The target was a DUF47 family protein from Thermofilum sp.

Target sequence: MFSVSAENFNVKLRELYNSYIEVLEMGDVEKALETGVKVLEELLTLTRRNVLESIANPNVKEIAVEILLHYEKELSFIKGAREAVRSMPPLYTTTVADRALENLSSCINGLFNFAVGALLVMADVLSYADHQAFS

Starting minibinder sequence: SKEQDAIDPLILVGLFIKAGYDEETIEKKISKLDDDSQKIIKAALDKYKELRKESDDEKEIFRELAKFVLDQL

Predicted complex (target, then binder):
């Protein structure tokens, strides 16, 4: 049960990450921001659903929630930068756009790595527990 | 369950490692947990540092961490 859910989670994570990498390679800053915001939103949703809901101890969960709150705050800031890029002449937006993409990439990479780390842990605990049961 | 008792601290360990938190920040964040949980998390982080000296294979390192924590329980 948990192992099957973890495999679906892994597939969705990799599809999201790959879609973002493809957009970055295109070099279209506005499209990269648009796609990247959607990727980060979905990464946050998947992580809450598959990682936070797996934590039983409320004090442990609170620590994890605080860490994810950082990414939610950064997402809000990036959305603001995206709107500035859409509404201003390109000359005025180059620095804002570049900084927003750097922040977005940092958040996507950080959250992706967090979700992968949690996935590895959960799969390994179940695998080890099954092995012990047969001993 | 023993599995759930391992999952909670290990998720935090994975979080702290992948987010790149320094030891001082980690100690502050876990200080509100019970002593046994703090002990397990700190031991797992120390074990990670030890395993990292011998290997760059993160998948194998996390597998060994899961075994380590389950054996503490």
């Amino acid at each position: 049960m948990f192992s099957v859910s973890a495999e679906n989670f892994n597939v969705k994570l990799r599809e999201l990450y790959n879609s973002y990498i493809e957009v970055l390679e295109m070099g279209d800053v506005e499209k990269a921001l648009e796609t990247g915001v959607k990727v980060l939103e979905e990464l946050l949703t998947l992580t809450r659903r598959n990682v936070l809901e797996s934590i039983a101890n409320p004090n442990v969960k609170e620590i994890a929630v605080e860490i994810l709150l950082h990414y939610e705050k950064e997402l809000s800031f990036i959305k603001g930068a995206r709107e500035a890029v859409r509404s201003m002449p390109p000359l005025y937006t180059t620095t804002v756009a570049d900084r927003a993409l750097e922040n977005l990439s940092s958040c996507i990479n950080g959250l992706f790595n967090f979700a992968v780390g949690a996935l590895l842990v959960m799969a390994d605990v179940l695998s080890y527990a099954d092995h012990q049961a047969f001993s | 369950s023993k599995e759930q008792d391992a999952i909670d601290p290990l998720i935090l360990v994975g979080l702290f490692i992948k987010a790149g938190y320094d030891e001082e920040t980690i100690e502050k964040k876990i200080s509100k947990l019970d002593d046994d949980s703090q002990k397990i998390i700190k031991a797992a982080l120390d074990k990670y540092k030890e395993l990292r000296k011998e290997s760059d294979d993160e998948k194998e390192i996390f597998r060994e961490l899961a075994k380590f924590v389950l054996d503490q329980l």

Every structure and binding outcome described here came from computational prediction rather than measurement.

Incorporating Leu10→Ala + Arg63→Ala into the starting binder, the initial template, was predicted to reduce affinity sharply. In the binder's first helix, Ala10 still touched target Val121. In its fourth helix, Ala63 kept the backbone hydrogen bond to target Asp124 but lost the packing that arginine had supplied. Binder Gln4 and Ile7 also lost contacts, suggesting that trimming both side chains loosened the interface beyond the substituted sites. The template was kept.

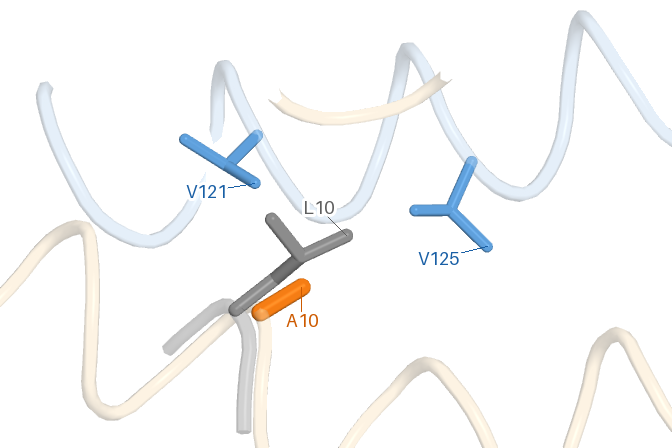
Leu10→Ala beside target Val121 and Val125, with the old side chain in gray, the new one in orange and target residues in blue. Dashes in these pictures mark polar contacts in a single prediction; only those that persist from model to model count as bonds in the text.

Put simply, Ile7→Leu + Asp8→His made the modelled binder stick far less tightly, and the pair was discarded. In the template's first helix, Ile7 rested on target Val125, while Asp8 hydrogen-bonded to the backbone of target loop residues Ala56 and Asn57. The variant could not be placed reliably. A bulkier ring may have disturbed those loop bonds without compensation, although the two substitutions were not separated.

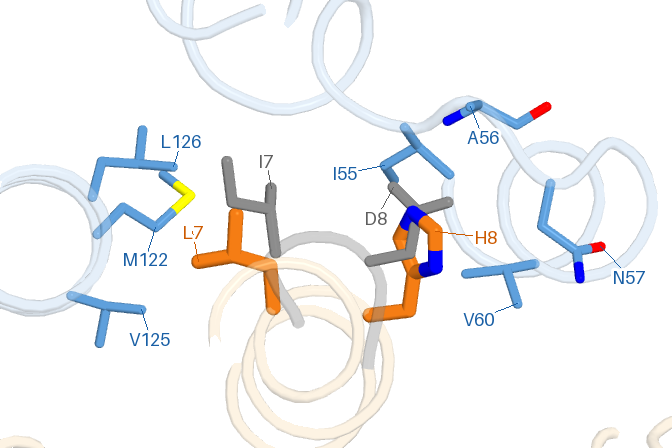
Ile7→Leu + Asp8→His among target Ile55, Ala56, Asn57, Val60 and Val125.

The predicted affinity conferred by Leu12→Tyr + Lys18→Phe trailed that of the template. Both sites lay in the first helix. Tyr12 retained leucine's contacts with target Val60 and Ile63, whereas Phe18 kept target Phe114 but exchanged Asn113 for Gly117 and Val121. The binder shifted, gaining contacts through Asp8, Leu10 and Ile11 while losing others through Glu3 and Gln4. The added aromatic surface apparently did not repay this rearrangement.

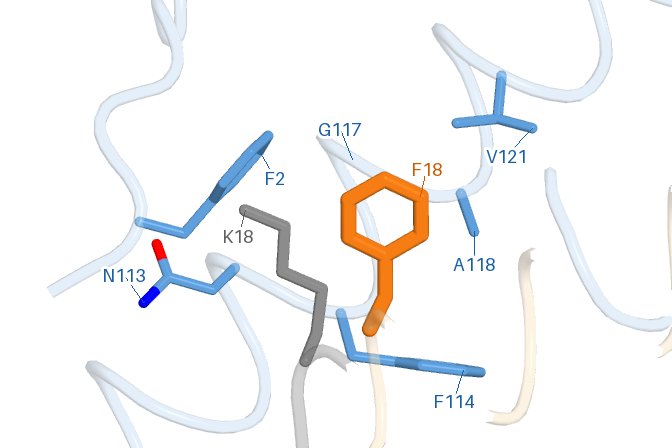
Lys18→Phe near target Asn113, Phe114, Gly117 and Val121.

When Leu33→Tyr + Ala66→Met was applied to the binder, computed binding fell steeply. Leu33, in a binder loop, had nestled against target Asn59, Val60 and Ile63, and Ala66, in the fourth helix, had lain against target Asp124. Both replacements were larger, so crowding was a plausible cause, but no dependable model of the complex emerged to confirm it.

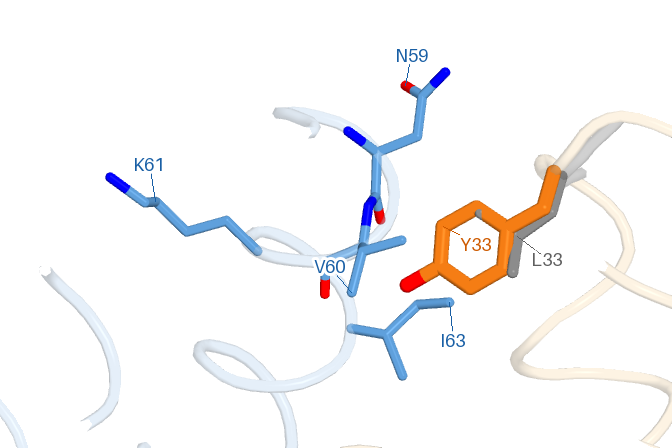
Leu33→Tyr, with the variant overlaid on the template's pose, beside target Asn59, Val60 and Ile63.

The Asp8→Leu + Leu10→Phe substitutions greatly reduced predicted affinity for the target. A leucine side chain could not reproduce aspartate's hydrogen bonds to target Ala56 and Asn57, and phenylalanine brought a rigid ring to the place where binder Leu10 had met target Val121. Either change might have unsettled the first helix; the variant's position was too uncertain to tell.

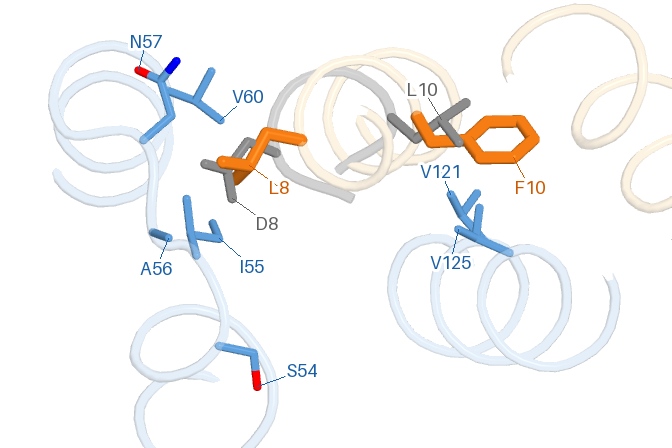
Asp8→Leu + Leu10→Phe with target Ala56, Asn57, Val60 and Val121.

Incorporating Asp8→Phe + Leu70→Asp was predicted to weaken binding severely. Position 8 again lost its polar group for bonding to the target loop. In the fourth helix, a short, charged side chain replaced a leucine that had covered target Val125 and Tyr128. Burying a carboxylate against such nonpolar surface is generally costly, but with no trustworthy bound structure this remained an inference.

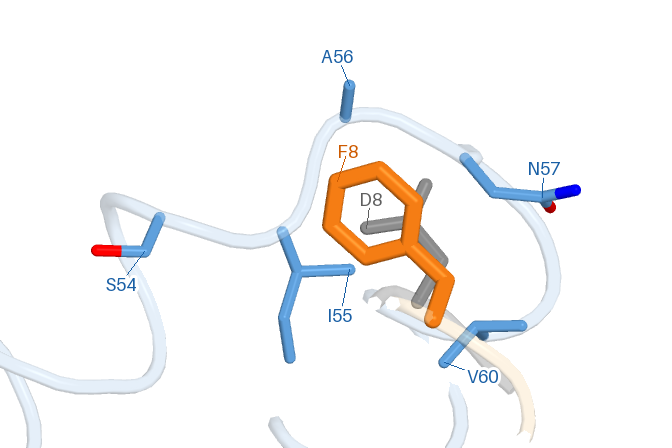
Asp8→Phe beside target Ser54, Ile55, Ala56, Asn57 and Val60.

The computed affinity conferred by Gln4→Phe + Arg63→Asn fell short of the template's. Gln4, early in the first helix, had hydrogen-bonded to the backbone of target Ser54 and touched Ala56; phenylalanine, unable to form that side-chain bond, lay against target Leu126 instead. The shorter Asn63 only grazed target Asp124, where arginine had provided packing and a backbone hydrogen bond. A new salt bridge between binder Lys29 and target Glu66 seemed insufficient compensation.

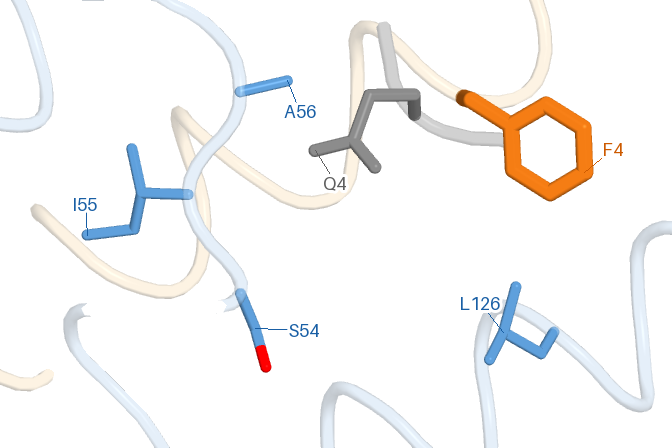
Gln4→Phe with target Ser54, Ile55, Ala56 and Leu126.

In short, Phe16→Lys + Arg63→Ile made the binder hold the target much less tightly in the prediction. Phe16, in the first helix, had covered target Ile63 and Ile67, a hydrophobic patch probably ill suited to lysine's charge. Binder position 63 meanwhile traded a long, basic side chain for a branched, nonpolar one beside the target's acidic Asp124. No reliable arrangement was found, and the starting binder remained the template.

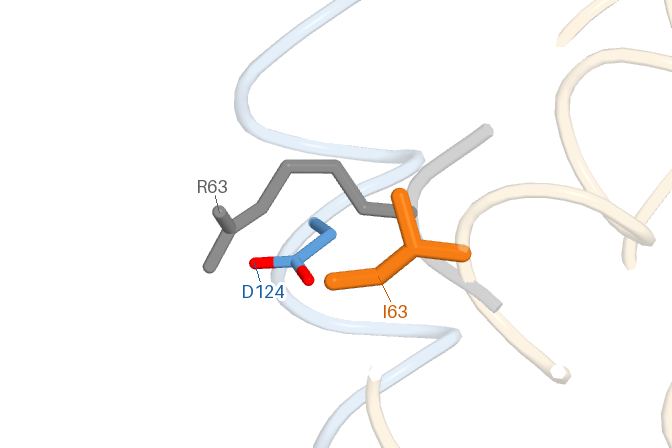
Arg63→Ile beside target Asp124.

When Phe62→Tyr + Ala66→Thr was applied, predicted binding went up. In the fourth helix, Phe62 had touched target Leu120 and Val121, whereas Tyr62 lay against Gly117, whose lack of a side chain leaves room for a ring. Thr66 kept alanine's contact with target Asp124 and also reached Val125. Elsewhere, binder Ile11 gained target Phe114, and binder Lys29 formed a salt bridge with target Glu66. These modest enlargements may have improved the fit, though neither could be credited alone. This design became the template.

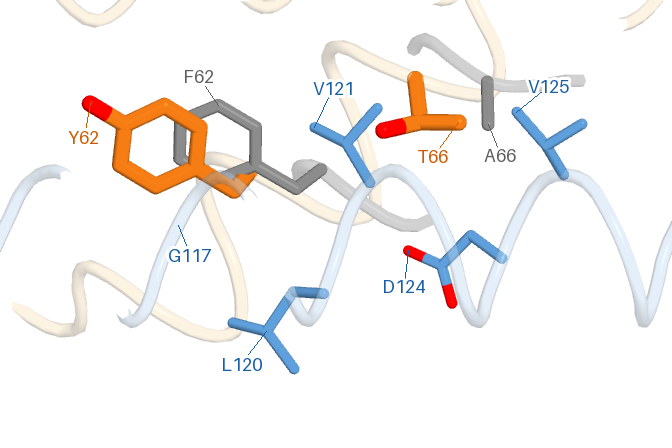
Phe62→Tyr + Ala66→Thr along target Gly117, Leu120, Val121, Asp124 and Val125.

The Glu3→Pro + Ser55→Thr substitutions lowered predicted affinity relative to the new template. At the start of the first helix, Pro3 still touched target Ala129 but no longer reached Val125 as glutamate had. Binder loop position 55 made no persistent contact in either form. Binder Tyr62 gained target Val121, while binder Arg63 lost its packing against target Asp124. These small exchanges did not clearly explain the decline, and neither substitution was retained.

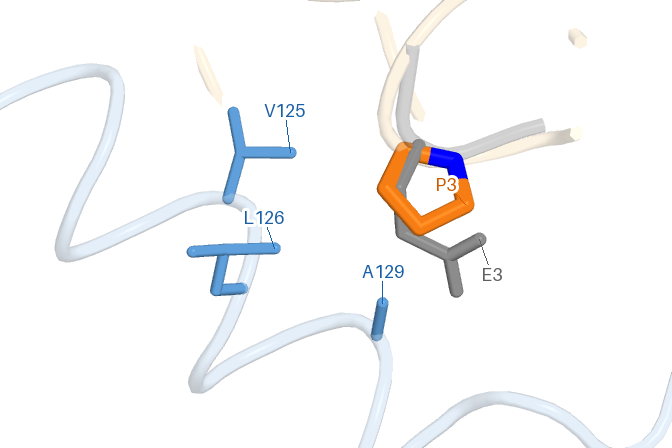
Glu3→Pro near target Val125, Leu126 and Ala129.

Incorporating Phe16→Leu + Leu33→Glu caused a large drop in computed affinity. The smaller Leu16 had no lasting contact with the target, where phenylalanine had reached Ile63 and Ile67. Glu33 hydrogen-bonded to target Asn57 and Asn59 but gave up leucine's packing against Val60 and Ile63, and contacts along the binder's first helix were rearranged. The new polar bonds appeared a poor exchange for hydrophobic coverage of this target helix.

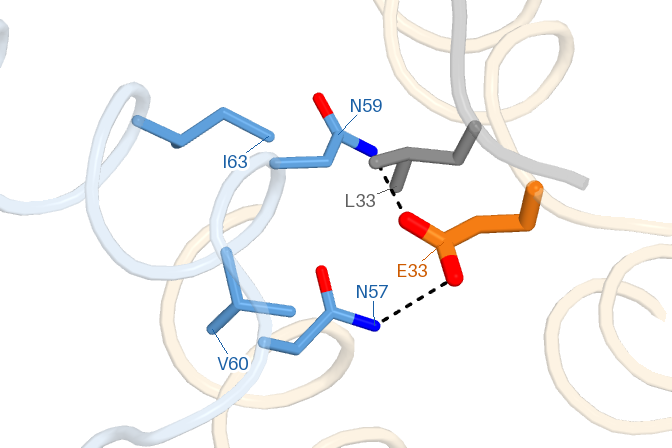
Leu33→Glu with target Asn57, Asn59, Val60 and Ile63.

Put simply, Ile7→Leu + Leu15→Ala made the modelled binder stick more tightly. Leu7 preserved the contact with target Val125. Further along the first helix, Leu15 had touched target Ala64, Ile67 and Phe114, whereas Ala15 sat against Phe114 and Ala118. Binder Asp8, Phe16 and Lys18 gained packing with target Asn57, Phe114 and Val116, respectively, although binder Glu3 and Gln4 lost contacts. The small alanine may have let the helix settle more snugly, but its effect was not isolated. Both substitutions were carried into the template.

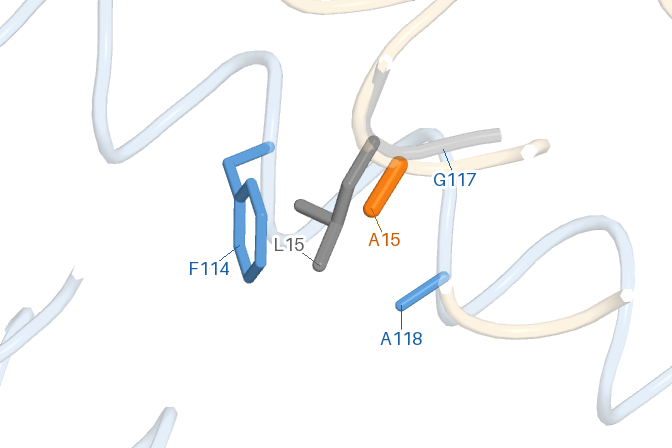
Leu15→Ala, with the previous binder overlaid on the new pose, beside target Phe114, Gly117 and Ala118.

The predicted affinity conferred by Gln4→Leu + Asp71→Ile lay far below that of the template. Gln4 had by now only brushed target Ser54 and Ala56, and Leu4 touched Ala129 instead. Near the end of the fourth helix, Asp71 had hydrogen-bonded to target Tyr128, whereas isoleucine found no stable partner. Losing that bond was a plausible cause, and an added contact between binder Lys32 and target Ile63 did not rescue the design.

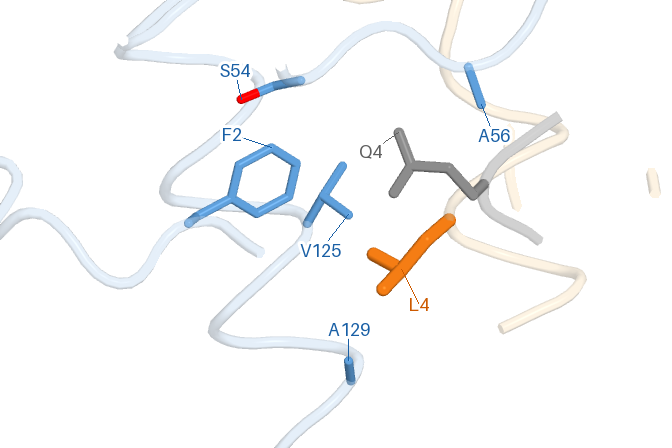
Gln4→Leu with target Ser54, Ala56, Val125 and Ala129.

When Asp8→Tyr + Pro9→Met was applied, computed binding stayed roughly flat. Tyr8 lay across target Ile55, Ala56, Asn57 and Val60 without aspartate's hydrogen bonds, and the neighboring Met9 touched Val60 as proline had. Binder Asp5 acquired a hydrogen bond to target Asn57, while binder Leu10 and Phe16 lost contacts. Aspartate at position 8 was therefore replaceable in this setting, perhaps because Asp5 took over part of its role. The template was unchanged.

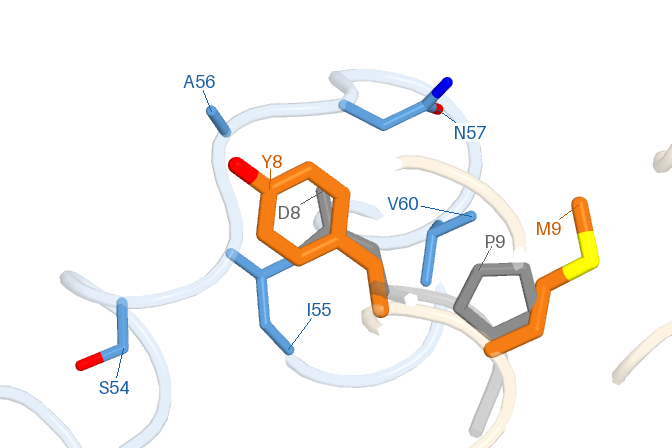
Asp8→Tyr + Pro9→Met beside target Ile55, Ala56, Asn57 and Val60.

The Leu12→Phe + Ala15→Leu substitutions strongly reduced predicted affinity for the target. Leu12 had fitted against target Val60 and Ile63, and Ala15 against target Phe114 and Ala118. The variant yielded no credible binding geometry. Enlarging two side chains on one helical face may have overfilled the interface, although leucine at position 15 had been accommodated in earlier templates.

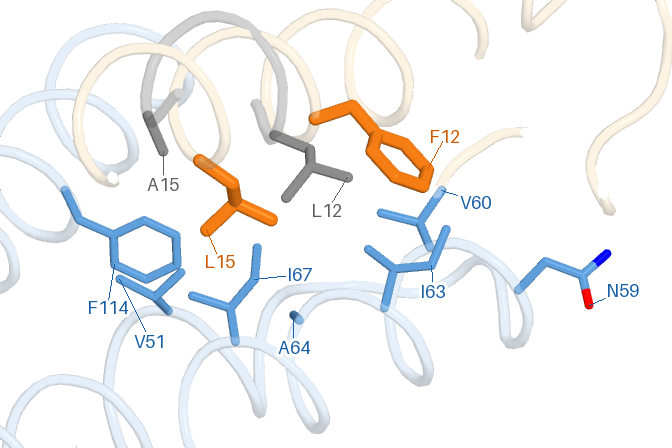
Leu12→Phe + Ala15→Leu among target Val60, Ile63, Ala64, Ile67 and Phe114.

Incorporating Pro9→Thr + Leu70→Tyr left predicted affinity essentially unaltered. Thr9 lost proline's contact with target Val60, while Tyr70 kept target Tyr128 and exchanged Val125 for Ala129. Gains at binder Gln4, Leu7 and Asp71 accompanied losses at Ile11, Ala15 and Phe16, and these may have cancelled out. The template was retained.

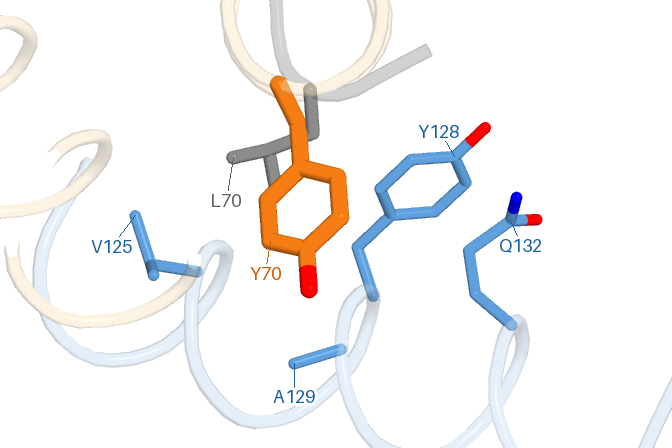
Leu70→Tyr with target Val125, Tyr128, Ala129 and Gln132.

The best design overall carried Ile7→Leu + Leu15→Ala + Phe62→Tyr + Ala66→Thr. Its interface was modelled with confidence, and it was predicted to bind far better than the starting binder.

Final sequence: SKEQDALDPLILVGAFIKAGYDEETIEKKISKLDDDSQKIIKAALDKYKELRKESDDEKEIYRELTKFVLDQL

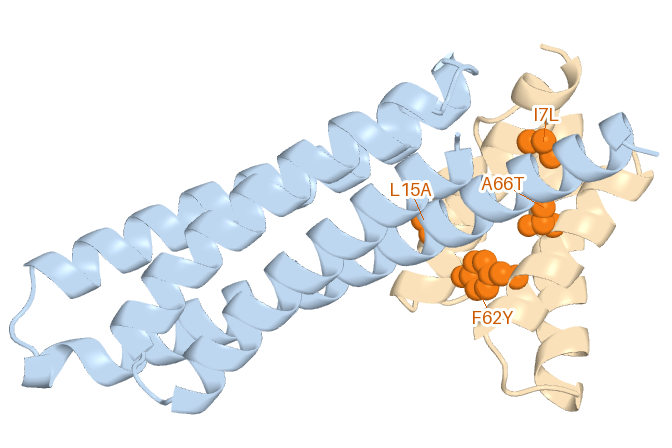
The whole final complex, with the target in pale blue, the binder in pale orange and side chains differing from the start as orange spheres.

Taken together, the predictions favored a largely hydrophobic first helix. Binder Leu7, Leu10 and Ile11 met target Val125, Val121 and Met122, while Leu12, Phe16 and the loop residue Leu33 covered the target patch of Val60, Ile63 and Ile67. A small Ala15 against target Phe114 and Ala118 was favored in company with Leu7. In the fourth helix, the predictions preferred Tyr62 with Thr66, along the target surface from Gly117 to Val125, and accepted leucine or tyrosine at position 70. Hydrogen bonds secured the edges, from binder Arg63 and Asp71 to target Asp124 and Tyr128, and from binder Asp8, or alternatively Asp5, to the target loop around Asn57.

The predictions disfavored designs that placed charge at binder positions 16, 33 or 70, put aromatic rings at position 12, replaced Arg63, or removed edge hydrogen bonds without compensation. Because every substitution was tested with a partner, these preferences applied most securely to the combinations examined.